# Side-chain chemistry of a minibinder against ribosomal protein bS6

The target is small ribosomal subunit protein bS6 from Chloroflexota.

Target sequence: MRDYELMLILHPDVDSERMTVVLDRIRRVISNSGGDIIEEENWGKKRLAFKIANQTDANYHIVSISMDPSLSAELENSLNLLDDVIRHMLVRQEEVAV

Starting minibinder: QRVRSLKGLREILTAPKGIEDIPEEALKASVAFVNNNADALFKDPEKRKLFDKYYREFKAAEGAGDREALYKAGEKIMQVLFS

The predicted pose of the binder on its target:
């Protein structure tokens, strides 16, 4: 198990129900190896400080997950199939050294 | 470090007048985070080529002390990242 951070960039009209569908899909992929969503933070609709092609607004949702690293490709592939998700970023978190 | 996670990019996403409202040190920290995670963030080979090009421009501007070029390259990096 490793800690990951996942940024979801979603169409601006995605509501809480459609967000729940996205989050449940994530859980379905990662739970088979004992993974789960640890924390989520909804940044809401943002207008970007700079233009992204064909986009002016998007909904941003940040999820902290624990998962087996072997599932990262499957997770990303599953997210690529979800029409509500414009873009995702999956980054492994660094271990805290203290 | 000051930017060790995707949450650290929030300031770039919310800058009210554009990327130049971001303090130079925050821009540098964000670009460093993106570079440290480039393999994960740029899986599309075409986006990776663009990032590598703009990162070289960013580092050249940093070394030259050219603030205008620095922000220009930083903006291009973030446009590729969020595209």
């Amino acid at each position: 198990m490793r800690d990951y951070e996942l940024m979801l960039i979603l169409h601006p009209d995605v509501d809480s129900e459609r967000m729940t569908v996205v989050l449940d899909r994530i859980r379905r992929v990662i739970s088979n190896s004992g993974g789960d969503i640890i924390e989520e933070e909804n940044w809401g609709k943002k207008r970007l400080a700079f233009k992204i092609a064909n986009q002016t607004d998007a909904n941003y949702h940040i999820v902290s997950i624990s998962m087996d690293p072997s599932l990262s490709a499957e997770l990303e592939n599953s997210l690529n199939l979800l029409d509500d998700v414009i873009r995702h970023m999956l980054v492994r978190q660094e271990e805290v050294a203290v | 470090q000051r930017v060790r996670s995707l949450k650290g990019l929030r300031e770039i996403l919310t800058a009210p007048k554009g990327i130049e409202d971001i303090p130079e040190e925050a821009l540098k920290a964000s670009v460093a985070f993106v570079n440290n995670n480039a393999d994960a963030l740029f899986k599309d080979p075409e986006k990776r080529k663009l990032f590598d090009k703009y990162y070289r421009e960013f580092k050249a501007a940093e070394g030259a002390g050219d603030r205008e070029a620095l922000y220009k390259a930083g903006e291009k990096i973030m446009q590729v990242l969020f595209s």

Nothing here has been measured: all structures and effects on binding are computed predictions.

## Around target Met89 and Val91

The first mutant changes the binder by Phe33Arg, Leu41Arg and Lys47Tyr. In the starting design, our initial reference, Phe33 grazes target Val91, Lys47 lies near target Arg87, and Leu41 covers target Met89 and Val91 while making a backbone hydrogen bond to that arginine. The mutant scores far below the reference. No reliable pose emerges; a charge on this nonpolar patch is one plausible cause.

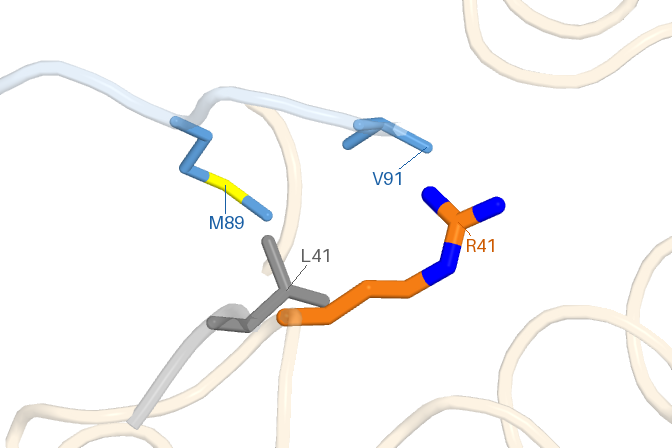
Leu41Arg beside target Met89 and Val91, with the old side chain gray, the new one orange and target residues blue. These views use one predicted model apiece and draw its polar contacts as dashes; only those that persist from model to model count as bonds in the text.

Next come Asn37Arg in helix 2, against target Val91, and Leu81Val in helix 4, against target Met89. The pair is expected to reduce affinity. Arg37 additionally reaches target Glu94, but Val81 loses target Met89, keeping only its backbone bond to target Arg87. Valine may simply be too short.

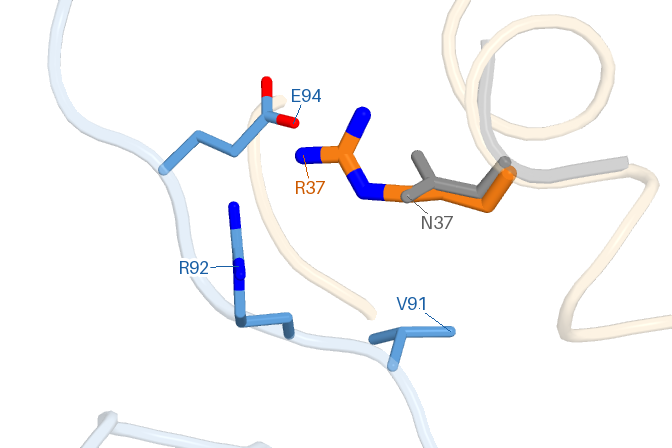
Asn37Arg with target Val91, Arg92 and Glu94.

## The patch at target Phe50

Phe33Leu, Glu75Gln and Phe82Lys follow. Phe33 skims target Val91, Glu75 leans on target Phe50, and Phe82 sits among target Ile9, Phe50, Ile52, Tyr60 and Met89. The combination is computed to be strongly unfavorable. The binder cannot be placed confidently, and I suspect the cost of burying lysine in that hydrophobic pocket.

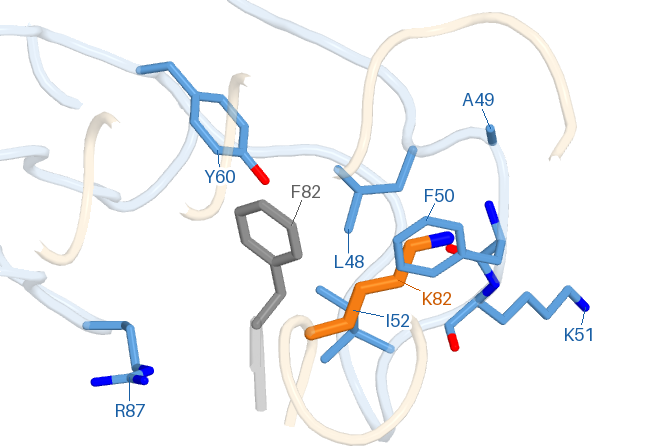
Phe82Lys laid onto the reference pose, near target Phe50, Ile52 and Tyr60.

Phe82Leu alters the same pocket, together with Ala15Ser in a loop that brushes target Ala49. This mutant scores above the reference and replaces it. Leu82 retains only target Phe50 and Ile52, while binder Leu13 gains contact with target Met7 and a backbone-to-backbone hydrogen bond with target Ala49. Binder Arg10 loses its salt bridge to target Glu41. A reseated helix 1 may explain the gain, but neither substitution can be credited alone.

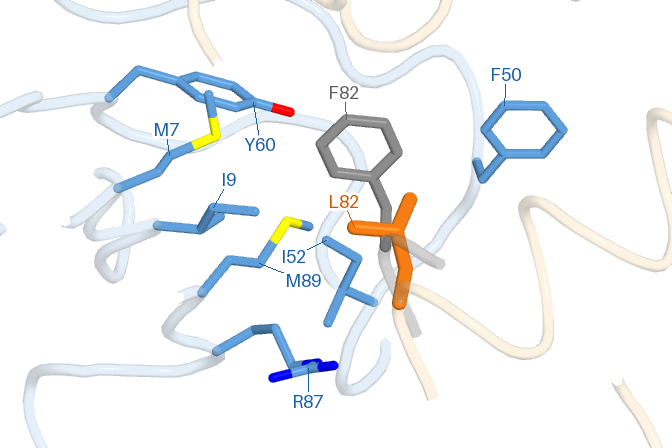
Phe82Leu among target Ile9, Phe50, Ile52 and Met89.

On that background, Ser5Arg, Asn37Trp and Leu82Tyr change a glancing contact with target Glu5, the packing against target Val91, and the pocket residue, respectively. Affinity is expected to be sharply reduced. Without a dependable pose, crowding by the larger side chains is only a guess.

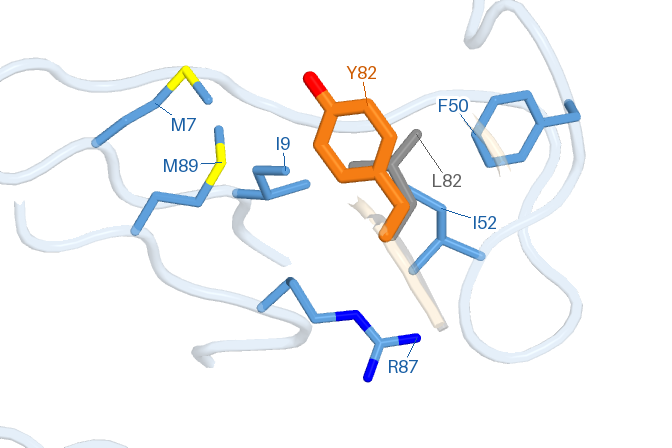
Leu82Tyr with target Ile9, Phe50 and Ile52.

The next mutant combines Arg10Leu, Ile19Phe and Leu82Phe. Arg10 rests on target Trp43, close to the positive target Lys46; Ile19 and Leu82 both touch target Phe50. The set is computed to be favorable and becomes the reference, with Ser15 retained. Leu10 nestles against target Met7, Trp43 and Tyr60, Phe19 covers target Ala49 and Phe50 and pairs backbones with the former, and Phe82 reaches target Ile9, Leu48, Phe50, Ile52 and Met89. Relieved repulsion and fuller hydrophobic packing could both contribute.

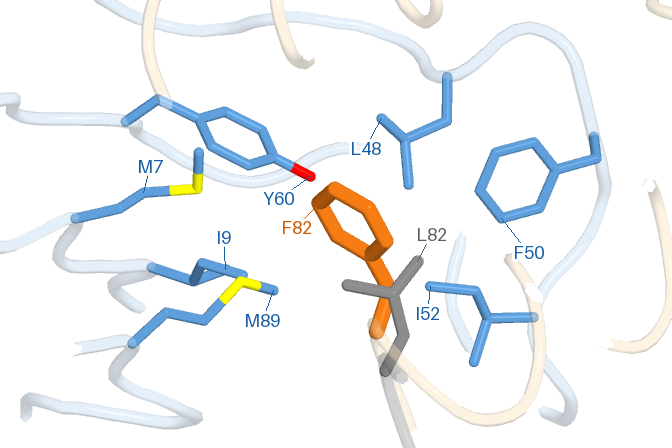
Leu82Phe amid target Ile9, Leu48, Phe50, Ile52 and Met89.

## Across the target's strands, from Arg87 to Glu5

Asn37Asp and Leu41Met alter helix 2 over target Val91, while Glu75Asp shortens a neighbor of target Phe50. Together they score far below the reference. Both helix 2 positions keep their partners, and Asp75 moves to target Lys51. The contacts hardly explain so large a drop, though aspartate beside a valine may be costly to desolvate.

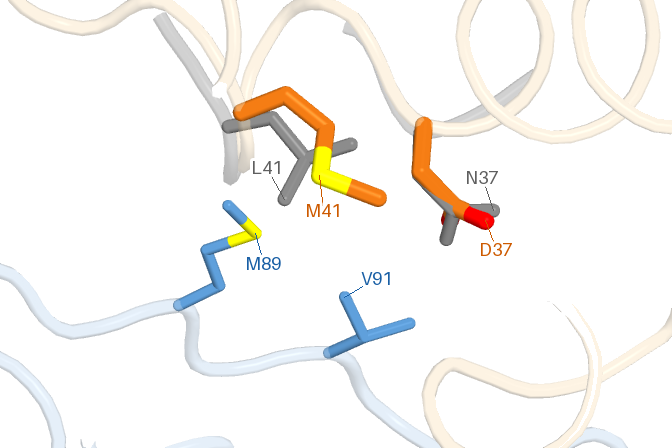
Leu41Met and Asn37Asp over target Met89 and Val91.

Lys17Glu reverses a charge on the fringe of target Ala49, and Ser83Phe replaces the terminal residue, which makes a backbone bond to target Arg87. The pair is computed to be unfavorable. Glu17 has no stable partner, and Phe83 gives up the bond for contact with target Ile52, apparently a poor exchange.

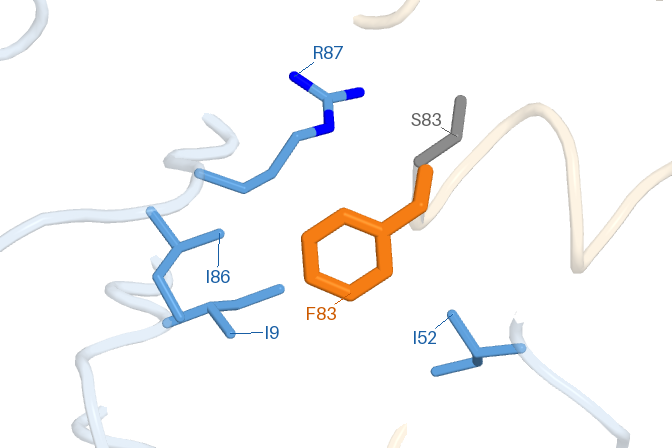
Ser83Phe near target Ile52 and Arg87.

Now take Leu6Pro, Lys7Gln and Phe33Lys. Leu6 lies across target Glu5, Met7, Met89 and Val91, Lys7 forms a salt bridge with target Glu41, and Phe33 just reaches target Val91. These substitutions are expected to reduce affinity greatly, and no convincing complex results. Proline could distort helix 1, and glutamine cannot supply the bridge's charge.

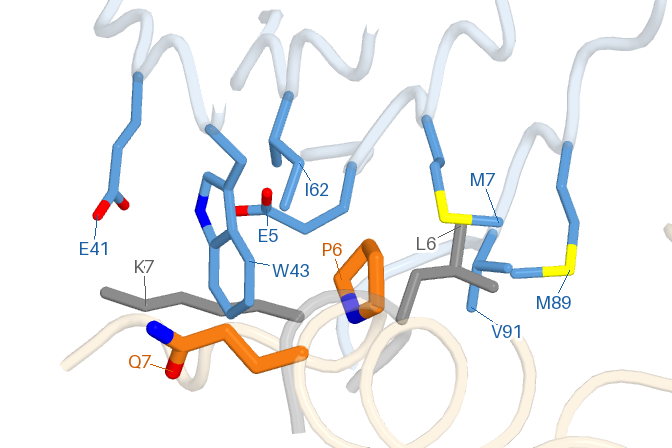
Leu6Pro and Lys7Gln facing target Glu5, Met7, Glu41 and Trp43.

In helix 4, Glu75His and Leu81Phe put rings at positions touching target Phe50 and Met89, respectively. The mutant scores below the reference. Both contacts persist, and binder Arg2 even gains a salt bridge to target Glu94, so the contacts leave this result unexplained.

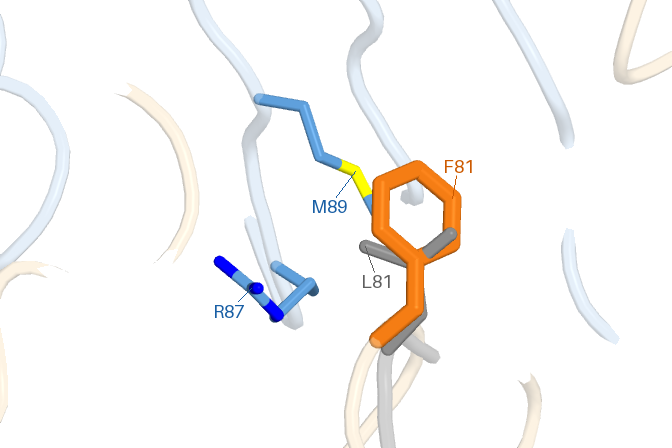
Leu81Phe beside target Arg87 and Met89.

## Binder helix 1 and target Trp43

Leu10Trp enlarges the residue lying against target Met7, Trp43 and Tyr60, and Glu75Tyr changes the one beside target Phe50. This is computed to be highly unfavorable. Trp10 adds target Lys46 and Tyr75 bonds to the backbone of target Lys51, while binder Gln79 loses target Phe50. The rings may fit awkwardly despite touching more.

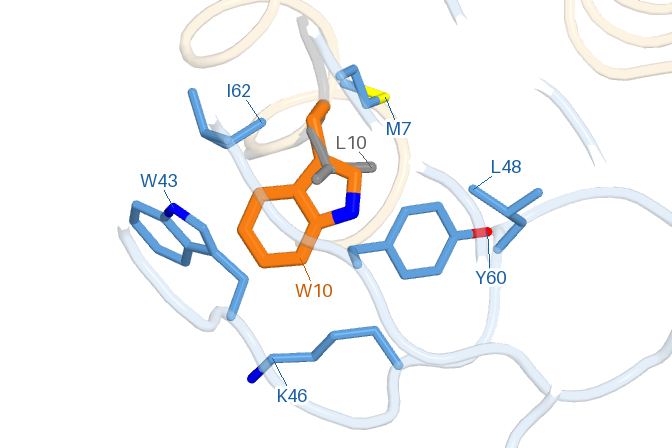
Leu10Trp with target Met7, Trp43, Lys46 and Tyr60.

Leu6Lys and Leu10Tyr replace both leucines that contact target Met7. A large reduction in affinity is expected. The binder shifts: Lys6 forms a salt bridge with target Glu5 but abandons its nonpolar partners, and Tyr10 keeps only target Trp43. An ion pair seems unable to repay the lost packing.

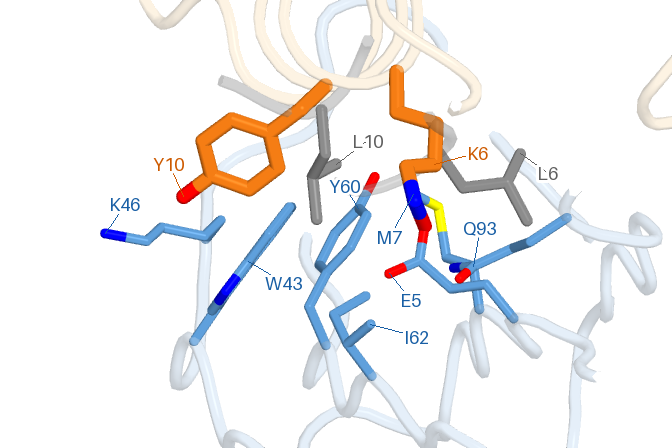
Leu10Tyr and Leu6Lys near target Glu5, Met7 and Trp43.

Leu10Phe and Glu11Pro change two neighbors of target Trp43, with Phe82Trp in the pocket by target Phe50. The result scores far below the reference. Phe10 loses target Met7 and Tyr60, and Pro11 leaves target Trp43. Trp82 hydrogen-bonds to target Tyr60 but loses target Ile52. The backbone bond from binder Leu13 to target Ala49 passes to binder Ile12, suggesting that proline or added bulk displaces helix 1.

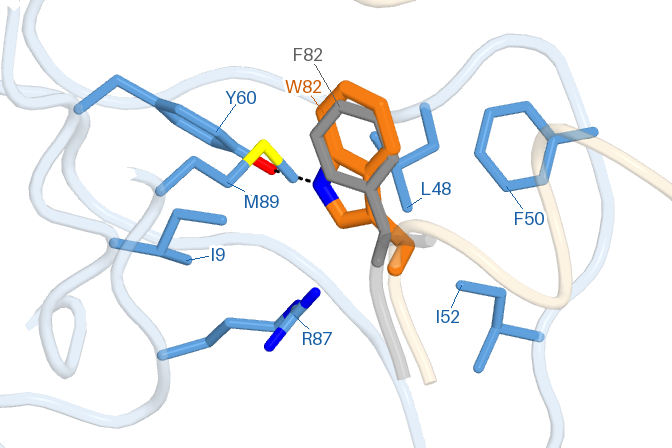
Phe82Trp among target Ile9, Phe50, Ile52 and Tyr60.

## The rim and the binder's outer surface

Lys17Glu, at the edge of target Ala49, returns with Gln79Lys; Gln79 touches target Phe50 and bonds to the backbone of target Lys51. Predicted affinity is essentially unchanged, and the reference stays. Lys79 keeps the packing without the bond, which therefore looks dispensable. The apparent tolerance of Glu17 also points to Ser83Phe as the earlier liability.

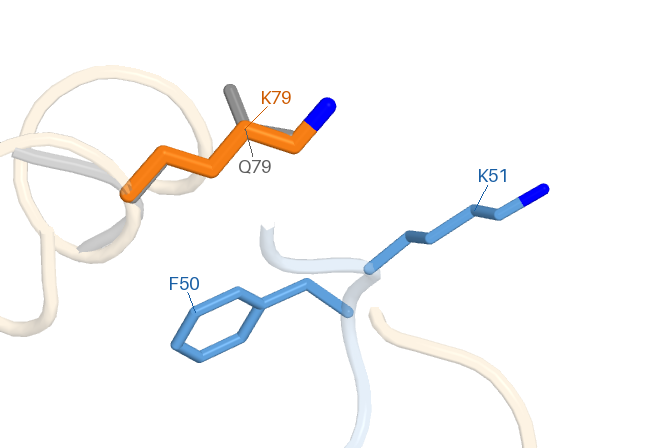
Gln79Lys beside target Phe50 and Lys51.

Gln1Pro, Glu24Val and Ala69Glu involve positions with no lasting target contact. The mutant scores about level with the reference and is not kept. The new residues also stay clear of the target, which probably explains the indifference.

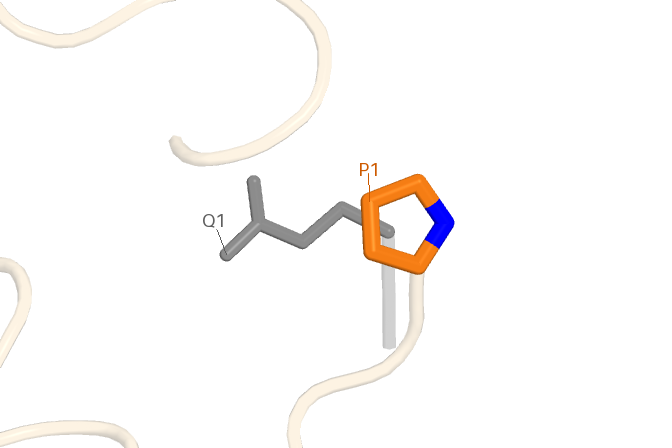
Gln1Pro, with no target residue close enough to draw.

## The hydrophobic face and its borders

Lys7Leu, Leu41Glu and Phe82Tyr alter, in order, the bridge to target Glu41, the cover over target Met89 and Val91, and the pocket by target Phe50. They are computed to be very unfavorable, leaving no trustworthy pose. Removing an ion pair and bringing polar groups to two greasy sites could each do harm.

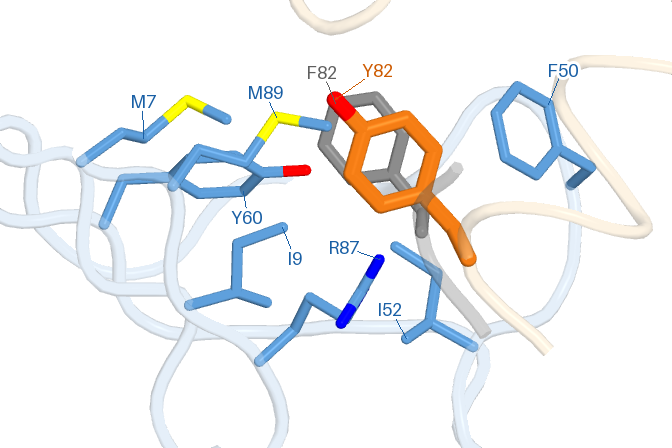
Phe82Tyr with target Ile9, Phe50, Ile52 and Met89.

Thr14Tyr, Asn37Leu and Gln79Val replace residues touching target Lys46, Val91 and Phe50, respectively. The trio is expected to reduce affinity. All three contacts survive. Val79 lacks the bond to target Lys51, but Lys79 lost that without evident cost, so the cause is unclear.

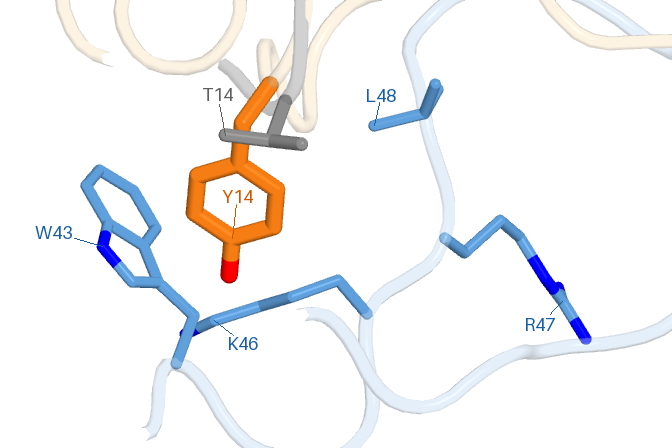
Thr14Tyr near target Trp43, Lys46 and Leu48.

Ser5Lys, at a faint contact with target Glu5, is paired with Leu41Gln, over target Met89 and Val91. This mutant scores far below the reference. Lys5 finds no steady partner, and Gln41 loses both target Val91 and the backbone bond to target Arg87. A polar amide is probably a poor stand-in for leucine here.

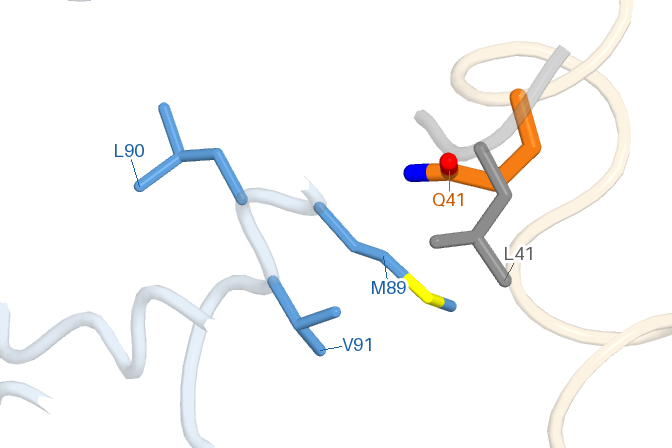
Leu41Gln over target Met89, Leu90 and Val91.

Gly18His changes a loop residue grazing target Ala49, and Phe82Leu revisits the pocket by target Phe50. The pair is computed to be unfavorable. His18 remains marginal, while Leu82 loses target Ile9 and Met89. Underfilling is plausible, but Leu82 appeared in a favorable mutant earlier, so the background or the loss of a flexible glycine may matter.

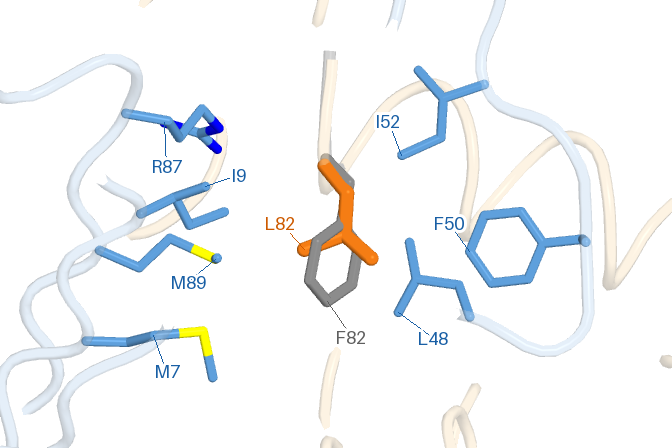
Phe82Leu with target Ile9, Leu48, Phe50, Ile52 and Met89.

## The interface as a whole

The best design carries Arg10Leu, Ala15Ser and Ile19Phe, with Phe82 restored, and scores far above the start.

Final sequence: QRVRSLKGLLEILTSPKGFEDIPEEALKASVAFVNNNADALFKDPEKRKLFDKYYREFKAAEGAGDREALYKAGEKIMQVLFS

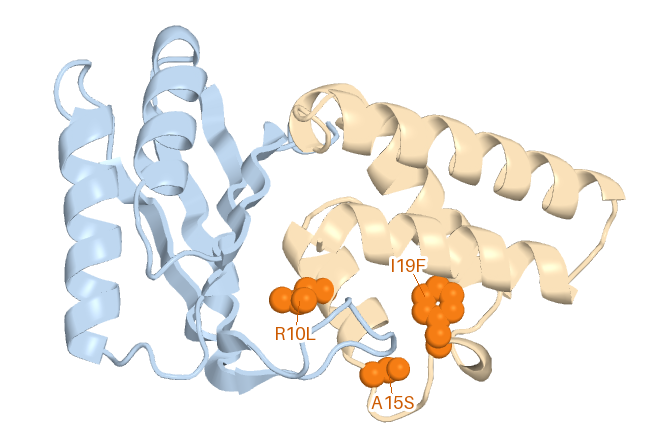
The final complex, with the target pale blue, the binder pale orange and side chains that differ from the start as orange spheres.

The predictions favor closely fitted hydrophobic side chains on the binder: Leu6, Leu41 and Leu81 around target Met89, Leu10 against target Met7, Trp43 and Tyr60, and Phe19 and Phe82 at target Phe50. Leucine at binder position 82 can serve in some settings. Around this core, they favor a positive residue at binder position 7 facing target Glu41, and backbone hydrogen bonds to target Glu5, Ala49 and Arg87.

Because the substitutions came in groups, individual preferences remain inferences. Still, the predictions argue against charged or polar side chains at binder positions 6, 41 and 82, aromatic rings at 10, and proline in helix 1. Every mutant that replaces binder Asn37 or Glu75 also scores lower, whereas positions 17 and 79 and the surface away from the target appear more forgiving.